Target, YukD from Bacillaceae: MATQSHINVTVDFSLCQDGAYDVRIPIGQPVKQLIGNIIDALKLDVRKEELFAMQVPLKQLILADDDRIAAFPITNGDVLVVLPSTSARTNVS

Starting nanobody, numbered sequentially along the chain: QLQLVESGGGLVQAGGSMRLSCAASRNLNGYNAGWHRQAPGKQRELVAKILDDLEIYADSVKGRFTISRDNTKNTVYLQMNSLKVEDTAVYYCAATDRSGGEDYWGQGTQVTVSS

Folding the sequences together gives this model.
């Protein structure tokens, strides 16, 4: 019996003028925290203070702020594209 | 200051497993902690990093190595399975304040994989 706490995904910063990175992410973190952690862990030259959202284009999903991977049908092998602040869409809360 | 001490290295046959430990002198919350390795004649390379349970692996070790931490013991682990001769290197524990401050390094532990 196994408990899933992480998934393997590609996080794509191409819209933020960086590359794509394969990472193993915890599924219970808020997206805002997750994006910041990826930038810090990889030491990316990207201004993280305005990056709060990402999309899964093939599944037509947008996650932002306090959204968590675990609440969405996101699985191993998915590509999560980080949105720049000028094109980011936040959920109305 | 933060001090890091590696343990668990040694000689192992290819296909075998080994677990490295990195004991820290203080809590690692807020640190980007991880493992690097340097093989003879090669540049030091990242093996794995962990930050707030986010895990990052080099392509060469994905699926074979697992990084983890135990905050109650101030310890970071590297579980190495399905070892290959090319995994032979000195393995270093490293930690960086997430804000990009000072890097802290251990003295390294030798891992030798024989065929």
């Amino acid at each position: 019996m196994a408990t899933q706490s992480h998934i393997n995904v590609t996080v794509d910063f191409s819209l933020c003028q960086d590359g794509a990175y394969d990472v193993r992410i915890p599924i219970g973190q808020p997206v805002k925290q997750l994006i910041g952690n990826i930038i810090d862990a990889l030491k990316l030259d990207v201004r993280k203070e305005e990056l709060f959202a990402m999309q899964v284009p093939l599944k037509q999903l947008i996650l932002a702020d306090d959204d968590r991977i675990a609440a969405f049908p996101i699985t191993n092998g998915d590509v999560l594209v980080v949105l720049p602040s000028t094109s980011a869409r936040t959920n109305v809360s | 200051q933060l001090q890091l001490v590696e343990s668990g290295g040694g000689l192992v046959q290819a296909g075998g497993s080994m677990r490295l430990s990195c004991a820290a002198s203080r809590n690692l919350n807020g640190y980007n902690a991880g493992w690097h390795r340097q093989a003879p004649g090669k540049q030091r390379e990242l093996v794995a990093k962990i930050l707030d349970d986010l895990e990052i692996y080099a392509d060469s070790v994905k699926g074979r190595f697992t990084i983890s931490r135990d905050n109650t013991k101030n310890t970071v682990y590297l579980q190495m399975n399905s070892l290959k001769v090319e995994d032979t290197a000195v393995y270093y524990c490293a930690a960086t304040d997430r804000s990009g401050g000072e890097d802290y390094w251990g003295q390294g532990t030798q891992v030798t994989v024989s065929s």

Every structure and binding outcome here comes from computation rather than experiment.

## Round 1

Q: Do K49L and L51W improve predicted binding?

A: No, they make it worse. In CDR2, Leu49 packs against target Ala41 and Leu42 but cannot make lysine's hydrogen bond to the Ala41 backbone. Trp51 loses leucine's contact with target Asn37. Binder Asp52 also loses its hydrogen bonds and Lys62 its salt bridge, which probably outweighs new contacts from Ile56 and Tyr57. The starting design remains the parent.

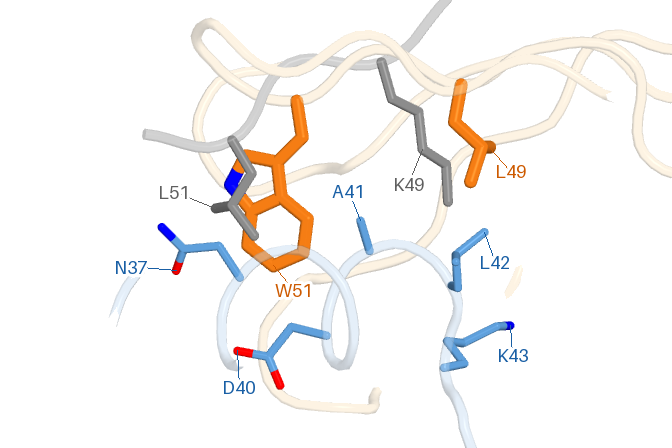
K49L and L51W, with old side chains gray, new ones orange, and target Asn37, Asp40, Ala41, Leu42 and Lys43 blue. Throughout, dashed lines are the polar contacts of just the one model drawn; the discussion ignores those that don't recur across predictions.

## Round 2

Q: Would the D53E, S99R variant be predicted to bind less well than the parent?

A: No, better binding is predicted, and it becomes the parent. In CDR2, the longer Glu53 keeps aspartate's charge, its backbone hydrogen bond to target His6 and its packing against Pro26. Arg99 in CDR3, like serine, makes no lasting contact. Binder Asp52 now bonds to target Gln29 through its side chain instead of its backbone, but the contacts do not clearly explain the gain.

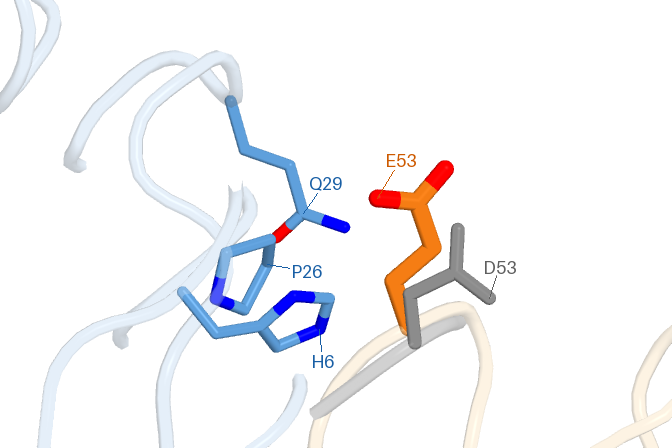
D53E beside target His6, Pro26 and Gln29.

## Round 3

Q: Would E55M with R98Y help or hurt the interaction?

A: Hurt, and badly, by prediction. The variant cannot be placed reliably on the target. In the parent, Glu55 forms a salt bridge with target Arg24, and Arg98 another with target Asp40. Both replacements are uncharged, so losing these pairings is a plausible cause.

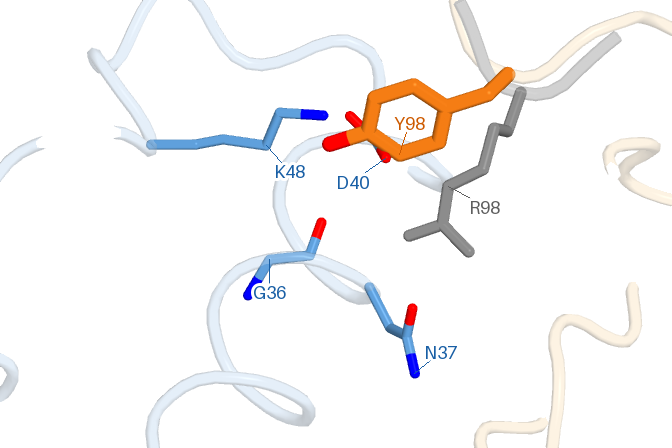
R98Y laid onto the parent's pose, near target Gly36, Asn37, Asp40 and Lys48.

## Round 4

Q: Could you let me know whether L51F, E53R and I56V are likely to hurt the interaction?

A: Yes, predicted binding is far worse, with no dependable pose. The parent's Leu51 lies against target helix residues Asn37, Asp40 and Ala41, where a rigid ring may fit poorly. The other substitutions reverse a charge beside target Pro26 and shorten a side chain touching target Leu42, so the cause is not isolated.

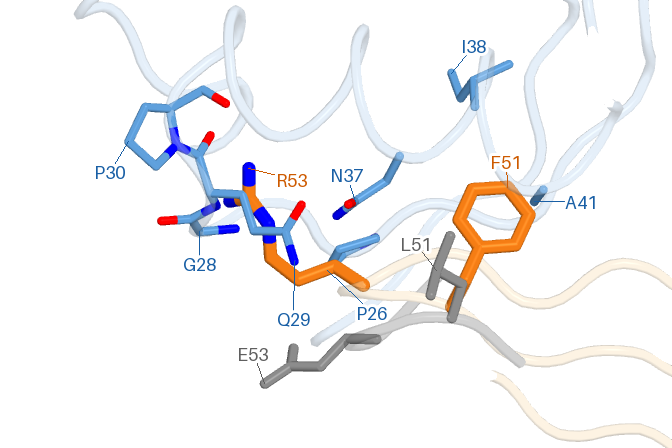
L51F and E53R laid onto the parent's pose, near target Pro26, Gln29, Asn37 and Ala41.

## Round 5

Q: Does L51F paired with E53S improve modelled binding?

A: No, it is predicted to make binding much worse, and the binder's position is uncertain. Serine removes the charge and much of the side chain that rests on target Pro26. Since very different residues at binder position 53 fare alike alongside Phe51, suspicion falls on the ring, though both variants also lose the acid.

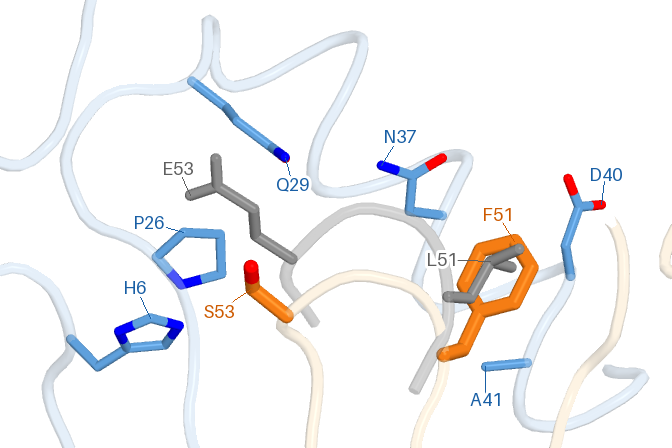
L51F and E53S with target His6, Pro26, Asn37, Asp40 and Ala41.

## Round 6

Q: Would weaker binding be predicted for E53D, E55L and G100T?

A: Yes, far weaker binding is predicted. Leu55 keeps the backbone hydrogen bond and packing with target Arg24 but loses the salt bridge, which suggests that charge matters here. Asp53 packs against target His6 instead of Pro26, and CDR3 position 100 stays out of steady contact. Binder Lys49 and Asp52 also lose hydrogen bonds to target Ala41 and Gln29, respectively.

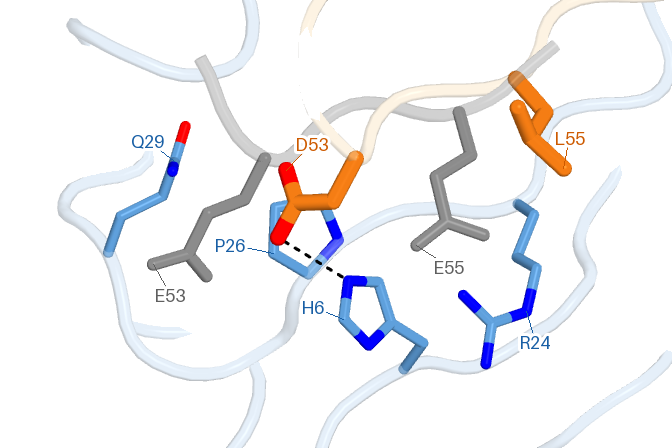
E55L and E53D with target His6, Arg24, Pro26 and Gln29.

## Round 7

Q: Would L51F and I56L help or hurt?

A: Hurt: predicted binding drops sharply, and no trustworthy complex emerges. The parent's Leu51 and Ile56 both touch target Ala41. Their replacements remain hydrophobic, so shape seems to matter against this helix. Phe51 now fares poorly even with Glu53 intact, although it is never tested alone.

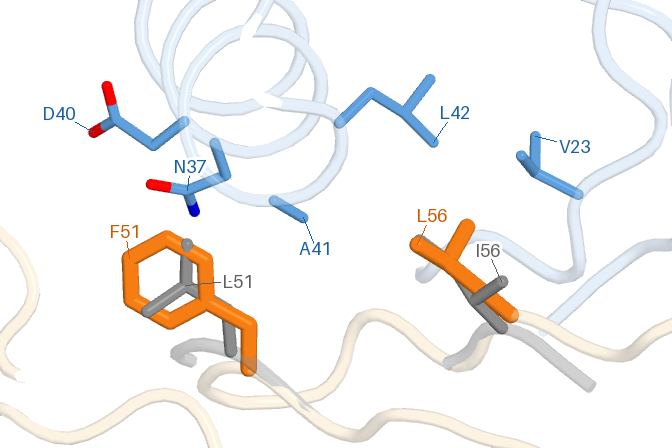
L51F and I56L near target Val23, Asn37, Asp40, Ala41 and Leu42.

## Round 8

Q: Could you tell me whether E53D, E55I and G100T are likely to hurt?

A: Yes, they are predicted to hurt greatly, leaving no settled pose. Isoleucine at binder position 55, like leucine, cannot pair with the charge of target Arg24. Its branched shape generally suits strand pairing, but that does not appear to compensate.

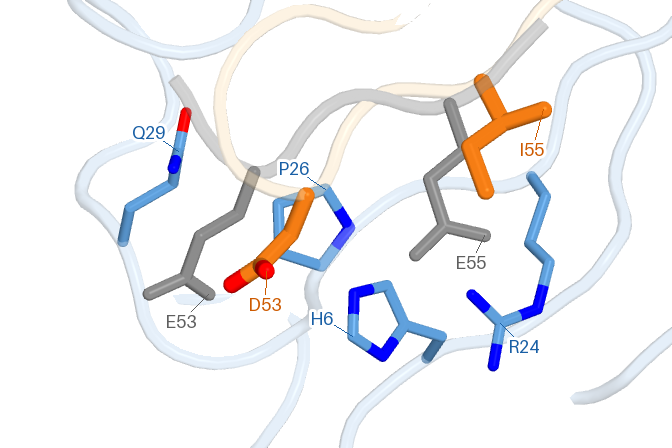
E53D and E55I beside target His6, Arg24, Pro26 and Gln29.

## Round 9

Q: Do L51G and R98S improve predicted binding?

A: No, computed binding is far worse. Gly51 has no side chain to cover the target helix. Ser98 only grazes target Asp40, giving up arginine's salt bridge there and its hydrogen bond to Asn37. The binder shifts, and its Asn32 and Asp52 lose their hydrogen bonds. New bonds to target Gln29 and Asp22 apparently cannot make up for this.

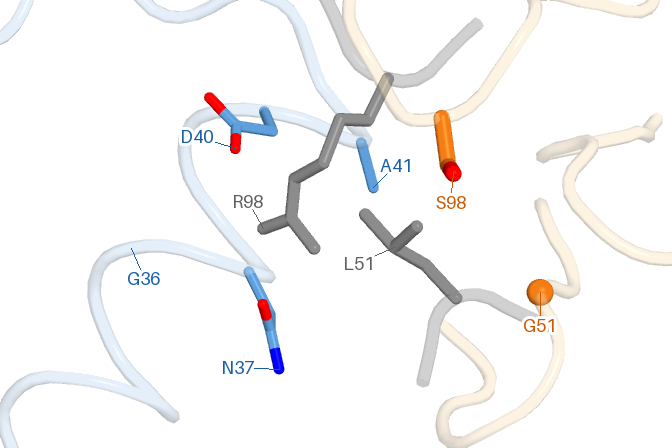
R98S and L51G with target Gly36, Asn37, Asp40 and Ala41.

## Round 10

Q: Would the E53D, E55L variant be expected to bind less well than the parent?

A: Yes, much weaker binding is predicted, with no reliable placement. This is round 6 without G100T, so the drop does not require that substitution. The starting design accommodates Asp53, which leaves the lost salt bridge from binder Glu55 to target Arg24 as the likelier main cause.

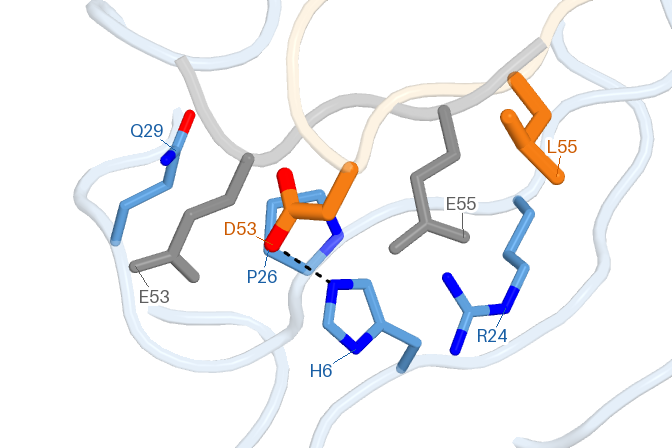
E55L and E53D near target His6, Arg24, Pro26 and Gln29.

## Round 11

Q: Would I56V with D103E help or hurt the interaction?

A: Help, according to the prediction, and both pass into the new parent. The smaller Val56 keeps contact with target Leu42 but lets go of Ala41, while binder Leu54 regains contact with target Val23. Neither acid at CDR3 position 103 steadily touches the target. The hydrophobic patch may settle better, but neither substitution can be credited alone.

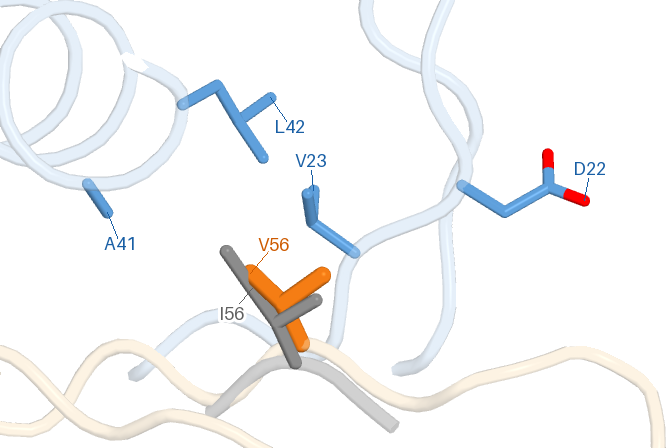
I56V among target Asp22, Val23, Ala41 and Leu42.

## Round 12

Q: Could you say whether L51Q, L54R and E55D are likely to hurt?

A: Yes, a large loss is predicted, and the pose is unresolved. The parent's Leu54 nestles among target Val23, Ile25, Asn37 and Ile38, a mostly nonpolar site that probably resists a charge. Gln51 puts a polar group at another packing position, and Asp55 may be too short to pair well with target Arg24.

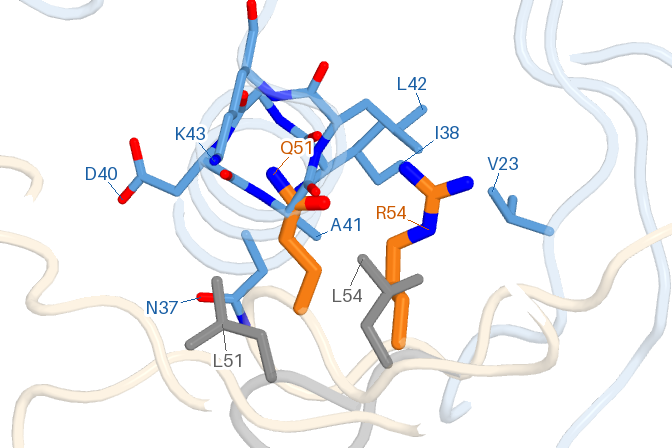
L54R and L51Q laid onto the parent's pose, near target Val23, Asn37, Ile38, Asp40 and Ala41.

## Round 13

Q: Do K49R and E55W improve predicted binding?

A: No, modelled binding is much worse, with no convincing bound arrangement. Arg49 keeps the positive charge but may not reproduce lysine's hydrogen bond to the target Ala41 backbone. Trp55 could in principle stack against target Arg24, yet it cannot supply glutamate's salt bridge.

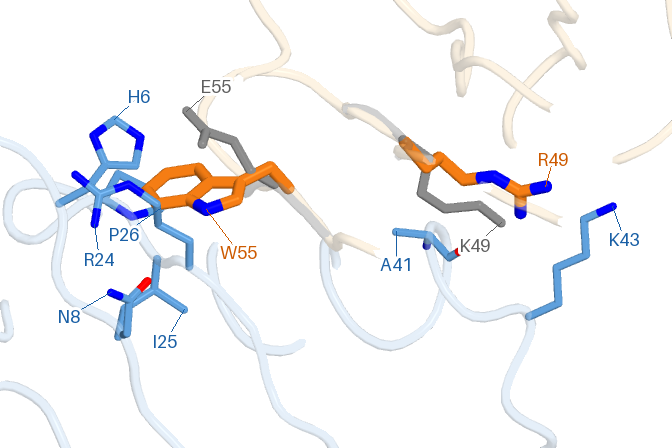
E55W and K49R laid onto the parent's pose, near target His6, Arg24, Ala41 and Lys43.

## Round 14

Q: Would N29D, N32I and V56I be expected to weaken binding?

A: No, better binding is expected, and this variant becomes the parent. In CDR1, Ile32 gives up asparagine's hydrogen bond to target Ala41 but still packs there, while binder position 29 stays out of steady contact. The restored Ile56 reaches target Val23 as well as Leu42, though binder Leu54 loses target Ile25. Added nonpolar contact may help, but the three effects cannot be separated.

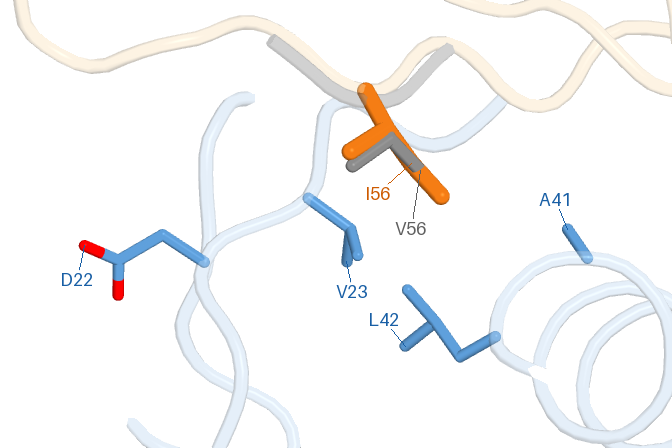
V56I among target Asp22, Val23, Ala41 and Leu42.

## Round 15

Q: Would D52G, E53D and R98S help or hurt?

A: Hurt, severely, in a prediction that yields no firm pose. The parent's Asp52 hydrogen-bonds to target Gln29, Gln33 and Asn37, and glycine has no side chain to do so. Ser98 also forfeits the salt bridge to target Asp40, so the binder probably loses much of its polar hold on the helix.

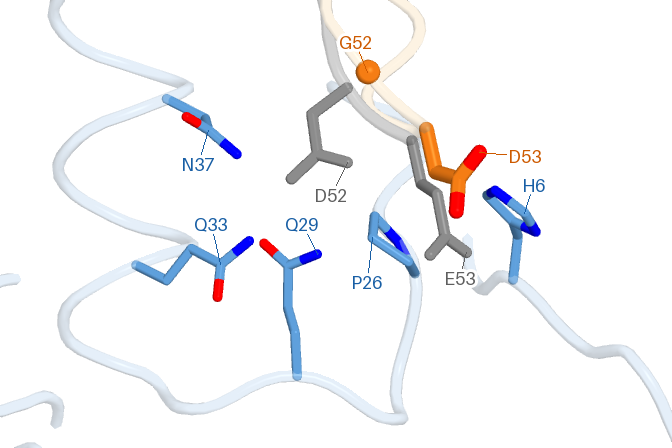
E53D and D52G with target His6, Pro26, Gln29, Gln33 and Asn37.

## Round 16

Q: Could you let me know whether D52T and R98F are likely to hurt?

A: Yes, predicted binding falls steeply, and the complex is poorly defined. Thr52 offers a hydroxyl where a carboxylate bonds to target Gln29, Gln33 and Asn37. Phe98 is large but lacks arginine's charge and hydrogen-bond donors for target Asp40 and Asn37. Either change could be responsible.

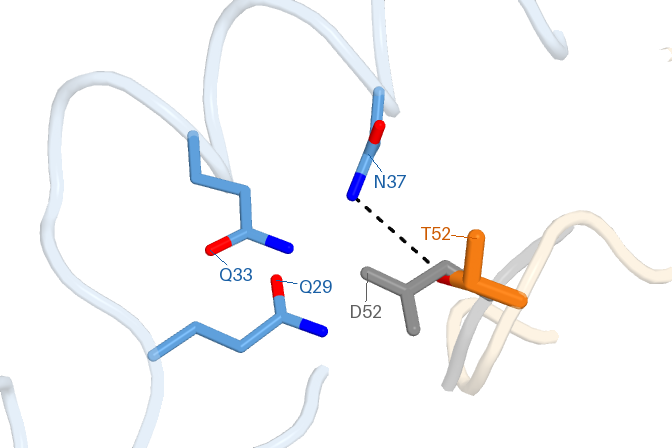
D52T beside target Gln29, Gln33 and Asn37.

## Round 17

Q: Do K49Y and D52Q improve computed binding?

A: No, they are predicted to make it far worse, without a credible pose. Tyr49 puts a bulky ring where slender lysine reaches the target Ala41 backbone. Gln52 can still form hydrogen bonds, but it is longer than aspartate and uncharged, and may match the target's amide side chains poorly.

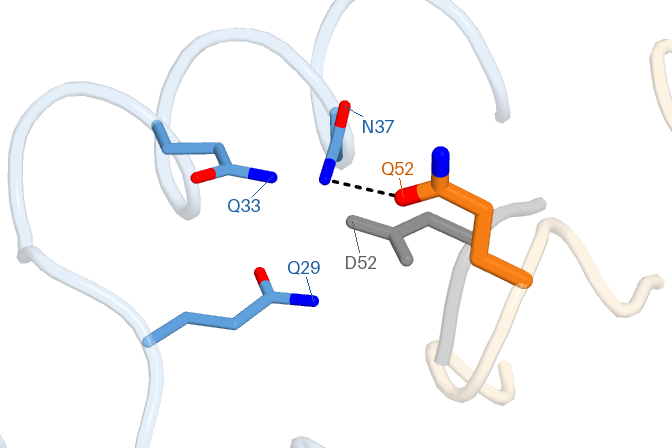
D52Q beside target Gln29, Gln33 and Asn37.

## Round 18

Q: Would the D52N, T96N variant be expected to bind less well than the parent?

A: Yes, far weaker binding is predicted, and the placement is again doubtful. The parent's Thr96 in CDR3 only brushes target Lys43, making D52N the likelier cause. Asparagine keeps aspartate's size but loses the charge and swaps an acceptor for a donor, which may disrupt bonding to target Gln29, Gln33 and Asn37.

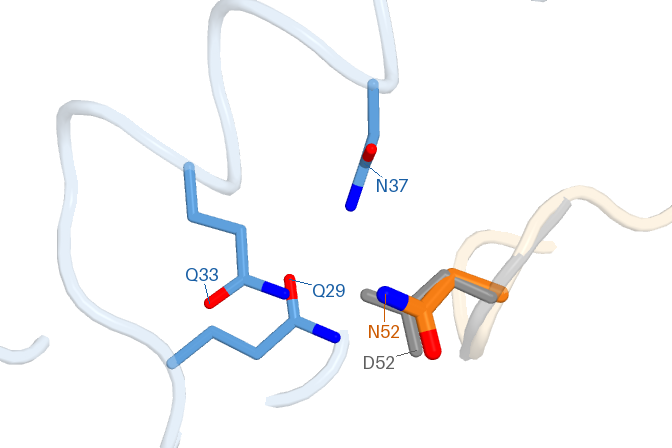
D52N beside target Gln29, Gln33 and Asn37.

## The final design

The round 14 variant is the best overall, with far better predicted binding than the start. It carries N29D, N32I, D53E, S99R and D103E.

Final sequence: QLQLVESGGGLVQAGGSMRLSCAASRNLDGYIAGWHRQAPGKQRELVAKILDELEIYADSVKGRFTISRDNTKNTVYLQMNSLKVEDTAVYYCAATDRRGGEEYWGQGTQVTVSS

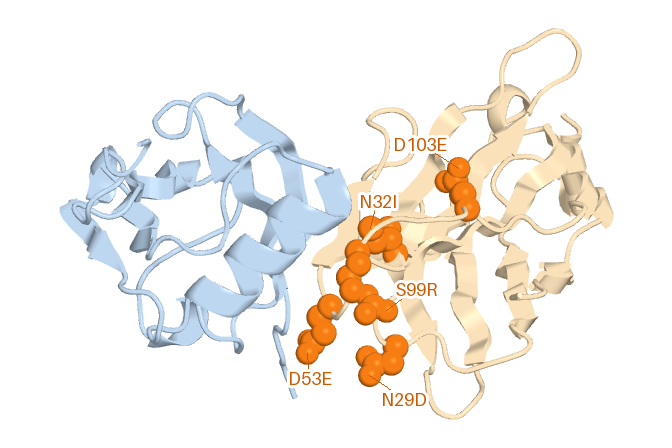
The final complex, with the target pale blue, the binder pale orange and side chains that differ from the start as orange spheres.

## What this target wants

The predictions favor an interface led by CDR2, with an aliphatic centre. Binder Leu51 lies on the target helix at Asn37, Asp40 and Ala41, and Leu54 meets target Val23, Asn37 and Ile38. Isoleucine or valine at binder position 56 covers target Leu42. Binder Ile32 packs against target Ala41, whose backbone accepts a hydrogen bond from binder Lys49.

Around that centre, they favor charged side chains: binder Asp52 for target Gln29, Gln33 and Asn37, Glu55 for target Arg24, Lys62 for target Asp22, and Arg98 for target Asp40. Every parent also keeps an acid at position 53, beside target Pro26.

They disfavor replacing binder Asp52, Glu55 or Arg98, even with close relatives of the two acids. Variants that replace Lys49, put a ring, glycine or glutamine at position 51, or put arginine at 54 also fare poorly. Because substitutions always come in groups, each of these preferences is an inference.